Designing a minibinder against a bacterial ArsR family regulator

How can a binder cover exposed hydrophobic side chains while accommodating the charged ones right beside them? That is the problem posed by this mostly helical site on a bacterial DNA-binding transcriptional regulator of the ArsR family, where leucine, alanine and methionine lie among arginine, lysine and glutamate.

The target sequence is: MHADKQTSTGASHGPADTAPLVELDSPTVELAAEVFGMLADATRVRIVLVLSTGEHAVNDLAEAVGKTPASVSQHLAKLRLARIVATRQEGTRVFYRLINGHARRLVADAIFQAEHSVAGVGGADAIPPHHRNDDARGPVTAGDSDA

The starting binder, 71 residues long, is: LSSLIRYIGSLPPDEFAEFLRDIVREFDVSPEAKRLARKFAAGEATDEDKERMLEELEKFKERLFAADAQQ

All structures and effects on binding here are computed rather than measured, and may be mistaken. Each design is made from and compared with the template, the best binder so far.

What happens with L64A, which shortens a leucine in the binder's fourth helix that rests on target A77 and K78? The design is inferior by the score. Alanine keeps the contact with K78 but no longer reaches A77, so lost hydrophobic packing is the likely cost.

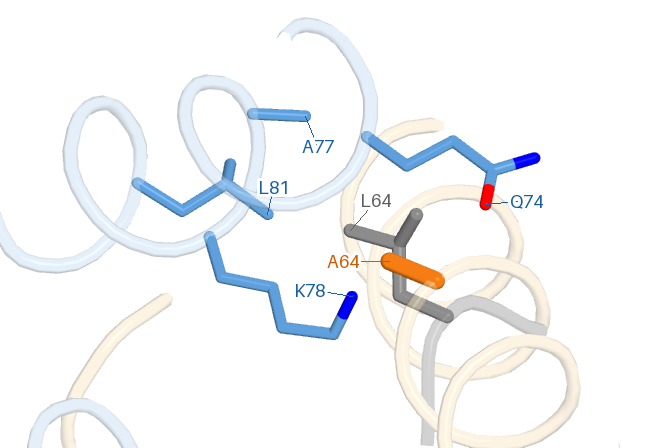
L64A near target A77 and K78, with the old side chain gray, the new one orange and target residues blue. Here and below, any dashes link polar atoms that lie close in one sampled model; some don't hold up in repeat predictions, and the text doesn't count them.

How does L64K fare at that position alongside F19L, which replaces a second-helix ring lying against target R80 and L81? By the score, the pair is inferior. Lysine retains A77 and K78 and hydrogen bonds to target Q74, while binder L19 misses L81. Either the lost ring or a positive charge beside K78 could be responsible.

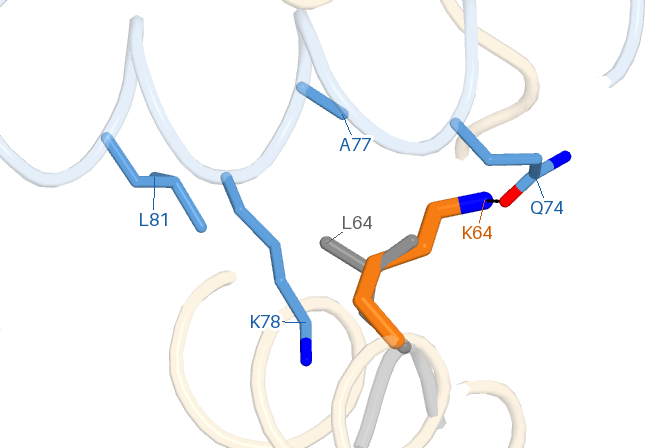
L64K with target Q74, A77 and K78.

What about L4F with E26L? The binder's first-helix L4 touches target L31, E34, L81 and A82, and its second-helix E26 touches target V94 and hydrogen bonds to Y96. This combination scores as inferior. Phenylalanine reaches target M38 but leaves L31 and L81, while the new leucine trades the hydrogen bond for contact with target T87. Either loss may matter.

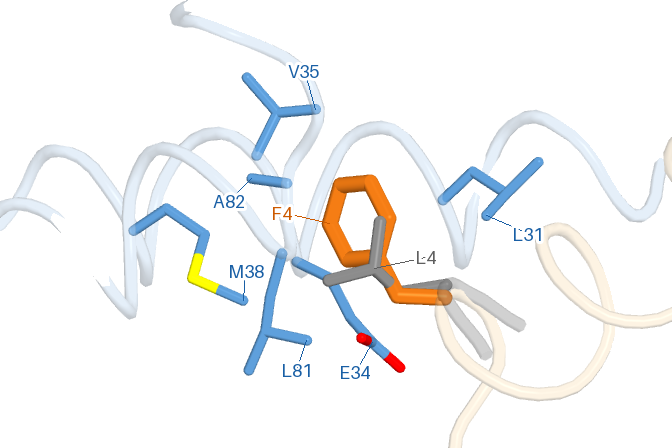
L4F among target L31, E34, M38, L81 and A82.

What follows from S3A and Y7N in the first helix, where serine meets target E30 and L31, and tyrosine meets L31 and R83? The result is superior by the score and becomes the template. Alanine preserves serine's contacts, asparagine keeps only L31, and binder L4 gains target M38. Alanine's preference for helices may help, though neither mutation is tested alone.

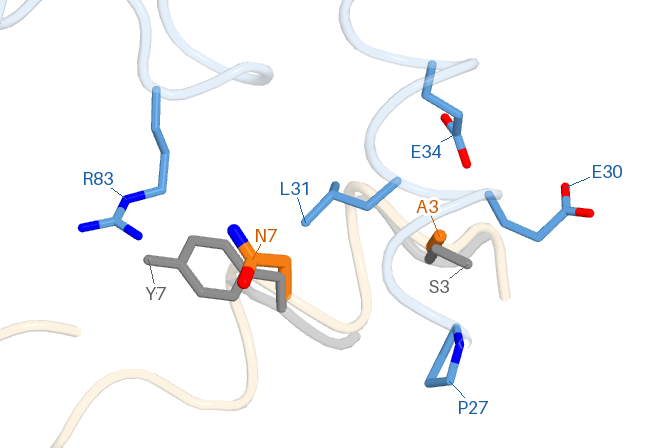
S3A and Y7N beside target E30, L31, E34 and R83.

What does K61Y do to a fourth-helix lysine that forms a salt bridge with target E34 and touches L81? It makes the design inferior by the score. Tyrosine hydrogen bonds to the backbone of target A77 and covers A77 and L81, both of which binder F60 loses. The new ring seems to displace a useful neighbor.

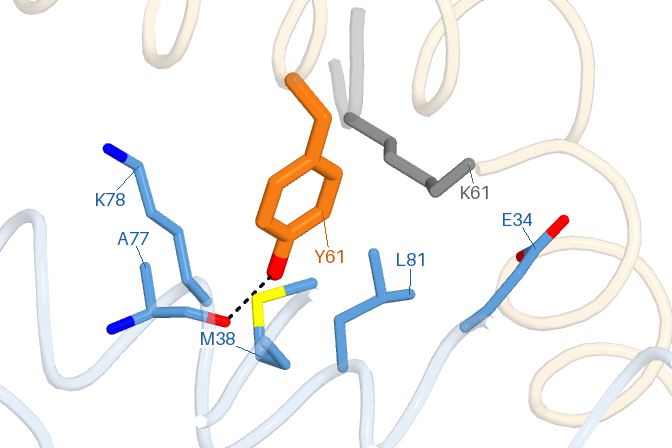
K61Y with target E34, A77 and L81.

And L64Y, which puts a ring in place of the leucine on target A77 and K78? The score marks it as far inferior. Tyrosine keeps both and adds target Q74, while the salt bridge from binder K61 to target E34 disappears. Its bulk may shift the helix, but the contacts hardly explain so large a drop.

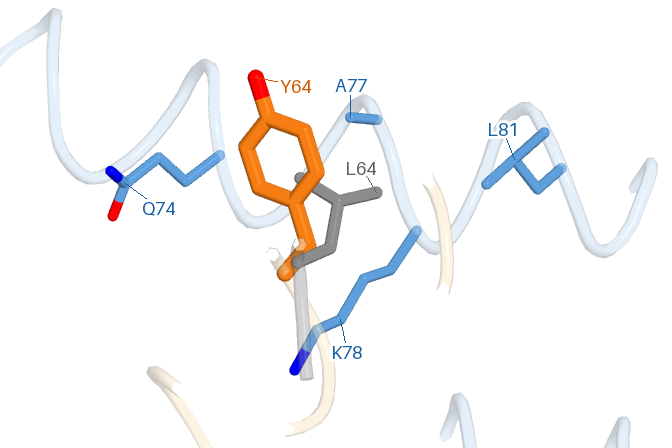
L64Y beside target Q74, A77 and K78.

What comes of F60W, enlarging a fourth-helix ring that sits on target A77 and L81? The design is about level by the score, and the template stays. Tryptophan touches the same pair, while binder F19 loses target L81 and binder I23 loses target R80. The larger ring appears tolerated without adding anything.

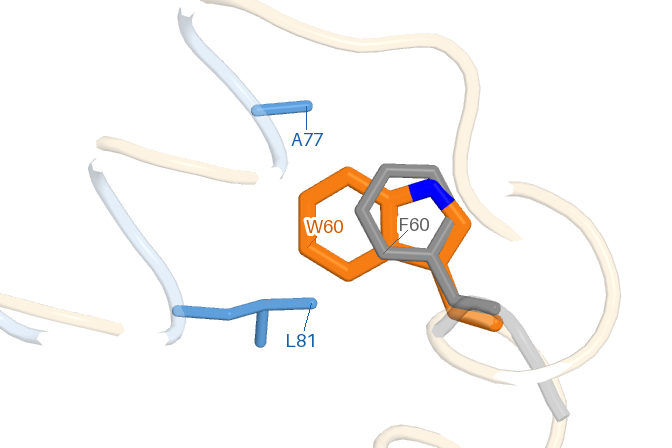
F60W against target A77 and L81.

How do L4R and L11Y fare, replacing one leucine on target E34, M38 and A82 and another, in a binder loop, on target R83? Together they are far inferior by the score. Arginine forms a salt bridge with E34 and tyrosine a hydrogen bond with R83, but binder A3 loses its contact with target E30 and its backbone bond to E34. The new polar bonds may not repay placing a charge against hydrophobic surface.

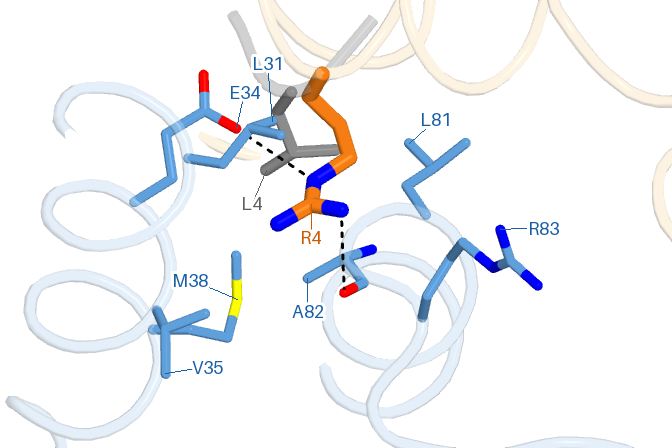
L4R among target E34, M38, L81 and A82.

What if F60M exchanges the ring on target A77 and L81 for a flexible chain? The score rates this inferior. Methionine reaches only L81. Since phenylalanine and tryptophan both span the pair, a broad, flat side chain probably suits this spot.

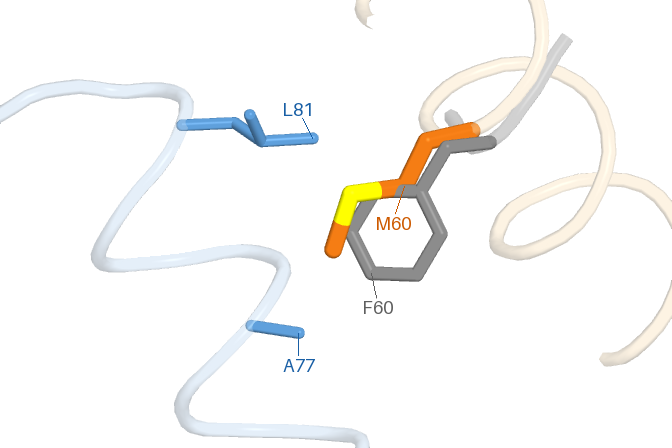
F60M with target A77 and L81.

What results from I8V and F27N, when the first-helix isoleucine touches target L81 and R83 and the loop phenylalanine lies on target L76, A77 and R80? This design is inferior by the score. Valine keeps only R83, and asparagine merely grazes target S73 and A77. Both mutations give up hydrophobic contact, so both may contribute.

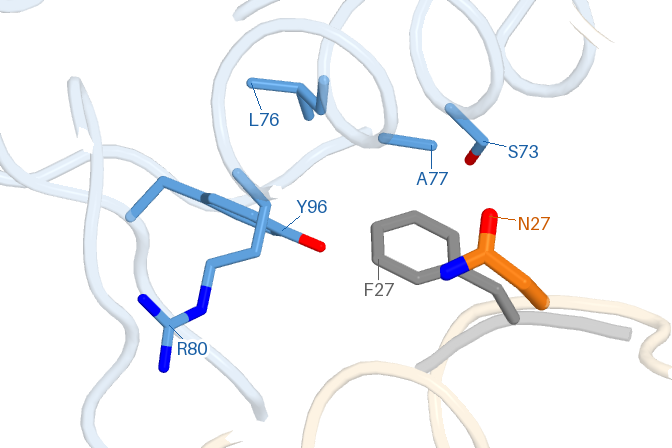
F27N near target S73, L76, A77 and R80.

What about I8T with L11K, putting polar side chains where isoleucine meets target L81 and R83 and leucine meets R83? By the score, the design is far inferior. Its position on the target cannot be modelled reliably, so its contacts are unknown. Reduced hydrophobic cover and repulsion from R83 are plausible causes.

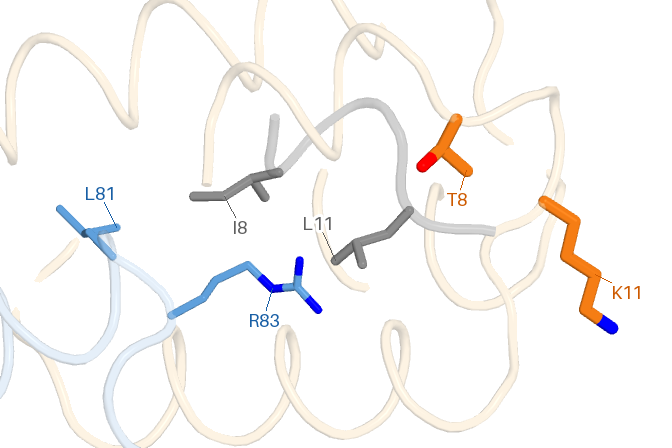
I8T and L11K laid onto the template's pose, beside target L81 and R83.

How does L64S, a small polar replacement for the leucine on target A77 and K78, compare? It scores as inferior. Like alanine, serine holds K78 and loses A77. With the longer lysine and bulkier tyrosine also appearing in inferior designs, leucine's size and hydrophobicity seem well matched here.

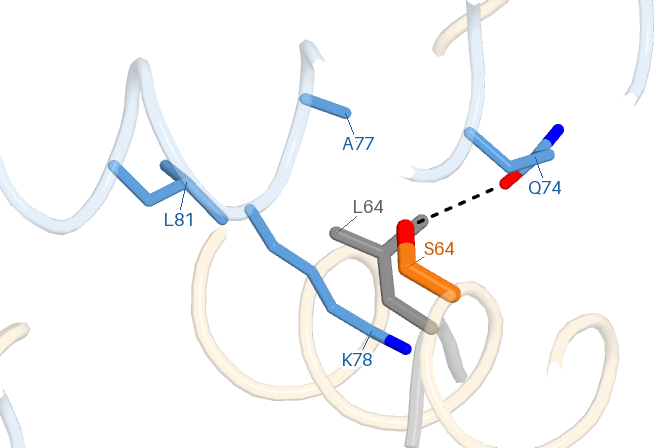
L64S near target A77 and K78.

What happens when I8W brings a large ring to the isoleucine's place on target L81 and R83? The outcome is inferior by the score. Tryptophan stays on R83 and hydrogen bonds to the backbone of L81, but neither it nor binder F19 now rests against that leucine. One hydrogen bond apparently cannot replace this packing.

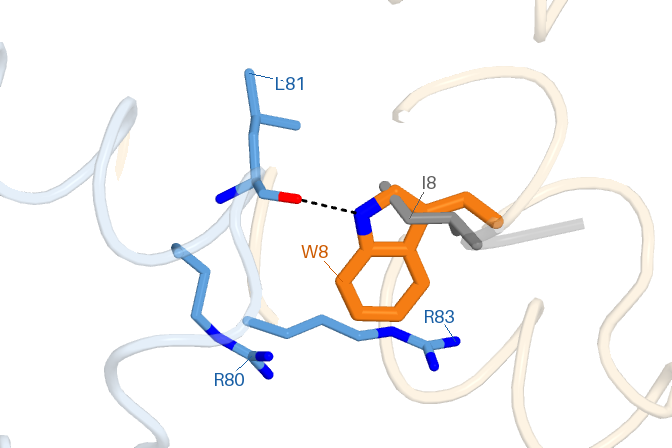
I8W with target R80, L81 and R83.

And L4I, which moves the branch point of the side chain touching target E34, M38 and A82? Superior by the score, this design becomes the template. Isoleucine keeps those contacts and adds target L31 and L81, suggesting a closer hydrophobic fit. Binder K61 loses its salt bridge to E34, so that bridge seems dispensable.

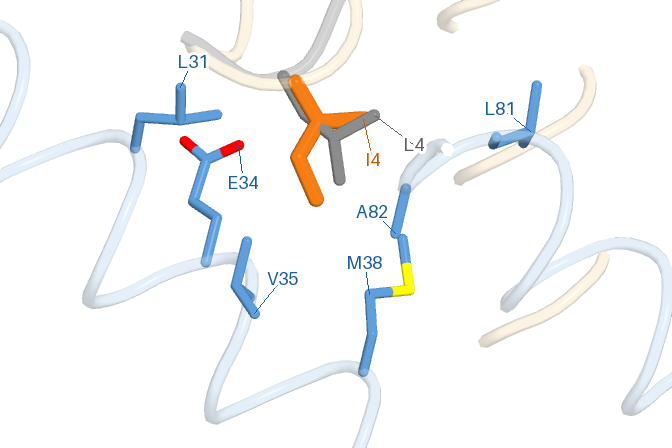
L4I among target L31, E34, M38, L81 and A82.

What does F65D do, placing an acid where a fourth-helix ring leans on target M38 and K78? The score finds it superior, and the mutation joins the template. Aspartate gives up M38 and forms a salt bridge with K78. Pairing with that lysine's charge is probably worth more than the ring's packing.

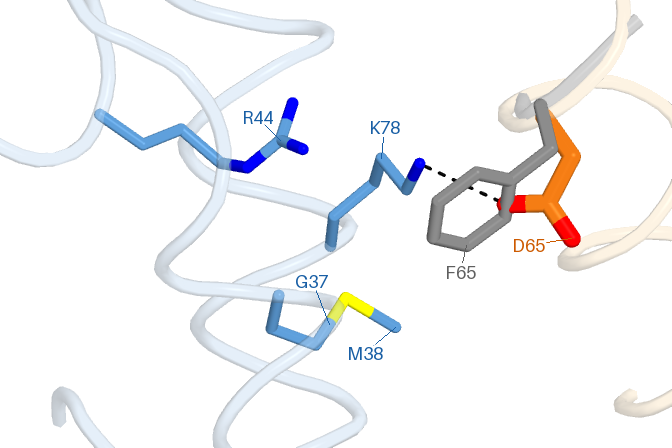
F65D beside target M38, R44 and K78.

What changes with I23L, at a second-helix isoleucine that touches target R80? The design is roughly equal by the score, and the mutation is not kept. Leucine touches target L81 instead, apparently an even exchange.

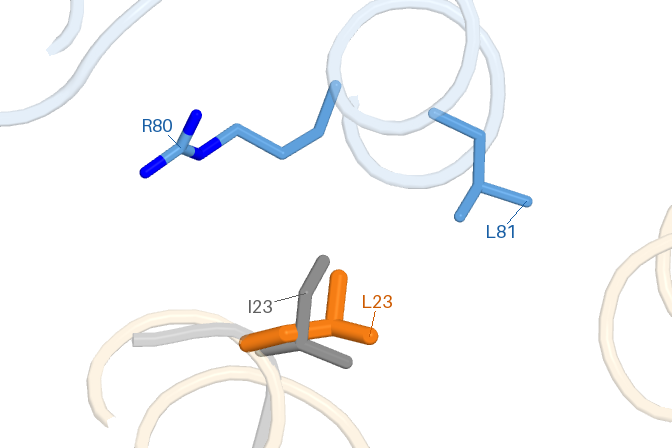
I23L with target R80 and L81.

The best design carries S3A, L4I, Y7N and F65D, and is far superior to the start by the score, with a confidently predicted interface. Its sequence is: LSAIIRNIGSLPPDEFAEFLRDIVREFDVSPEAKRLARKFAAGEATDEDKERMLEELEKFKERLDAADAQQ

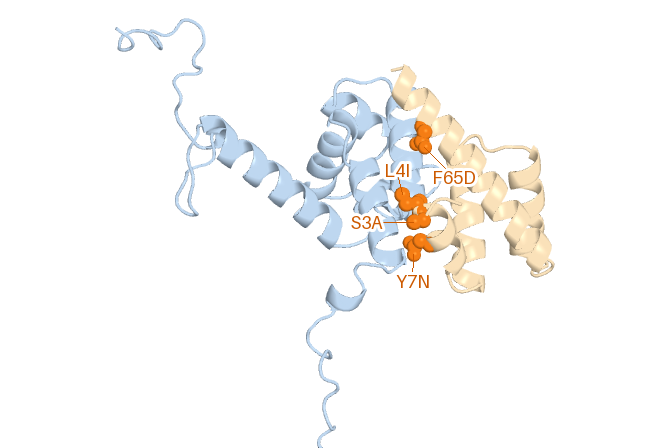
The final complex, with the target pale blue, the binder pale orange and side chains changed from the start as orange spheres.

What, then, does this target want? The predictions favor hydrophobic cover around target A77 and L81, supplied by binder isoleucines at 4 and 8, leucine at 64, an aromatic ring at 60, and probably the phenylalanines at 19 and 27. Binder A3 and N7, favored as a pair, meet target L31, while binder L11 rests on target R83.

Around that patch, the predictions favor acids facing the target's basic residues: binder D22 and E26 pair with target R80, and binder D65 and D68 with target K78, although only D65 is tested alone. They disfavor shrinking binder position 64, tyrosine at 61 or 64, methionine at 60 and tryptophan at 8. On the weaker evidence of paired mutations, they also argue against positive charge at 4 or 11 and small polar residues at 8 or 27.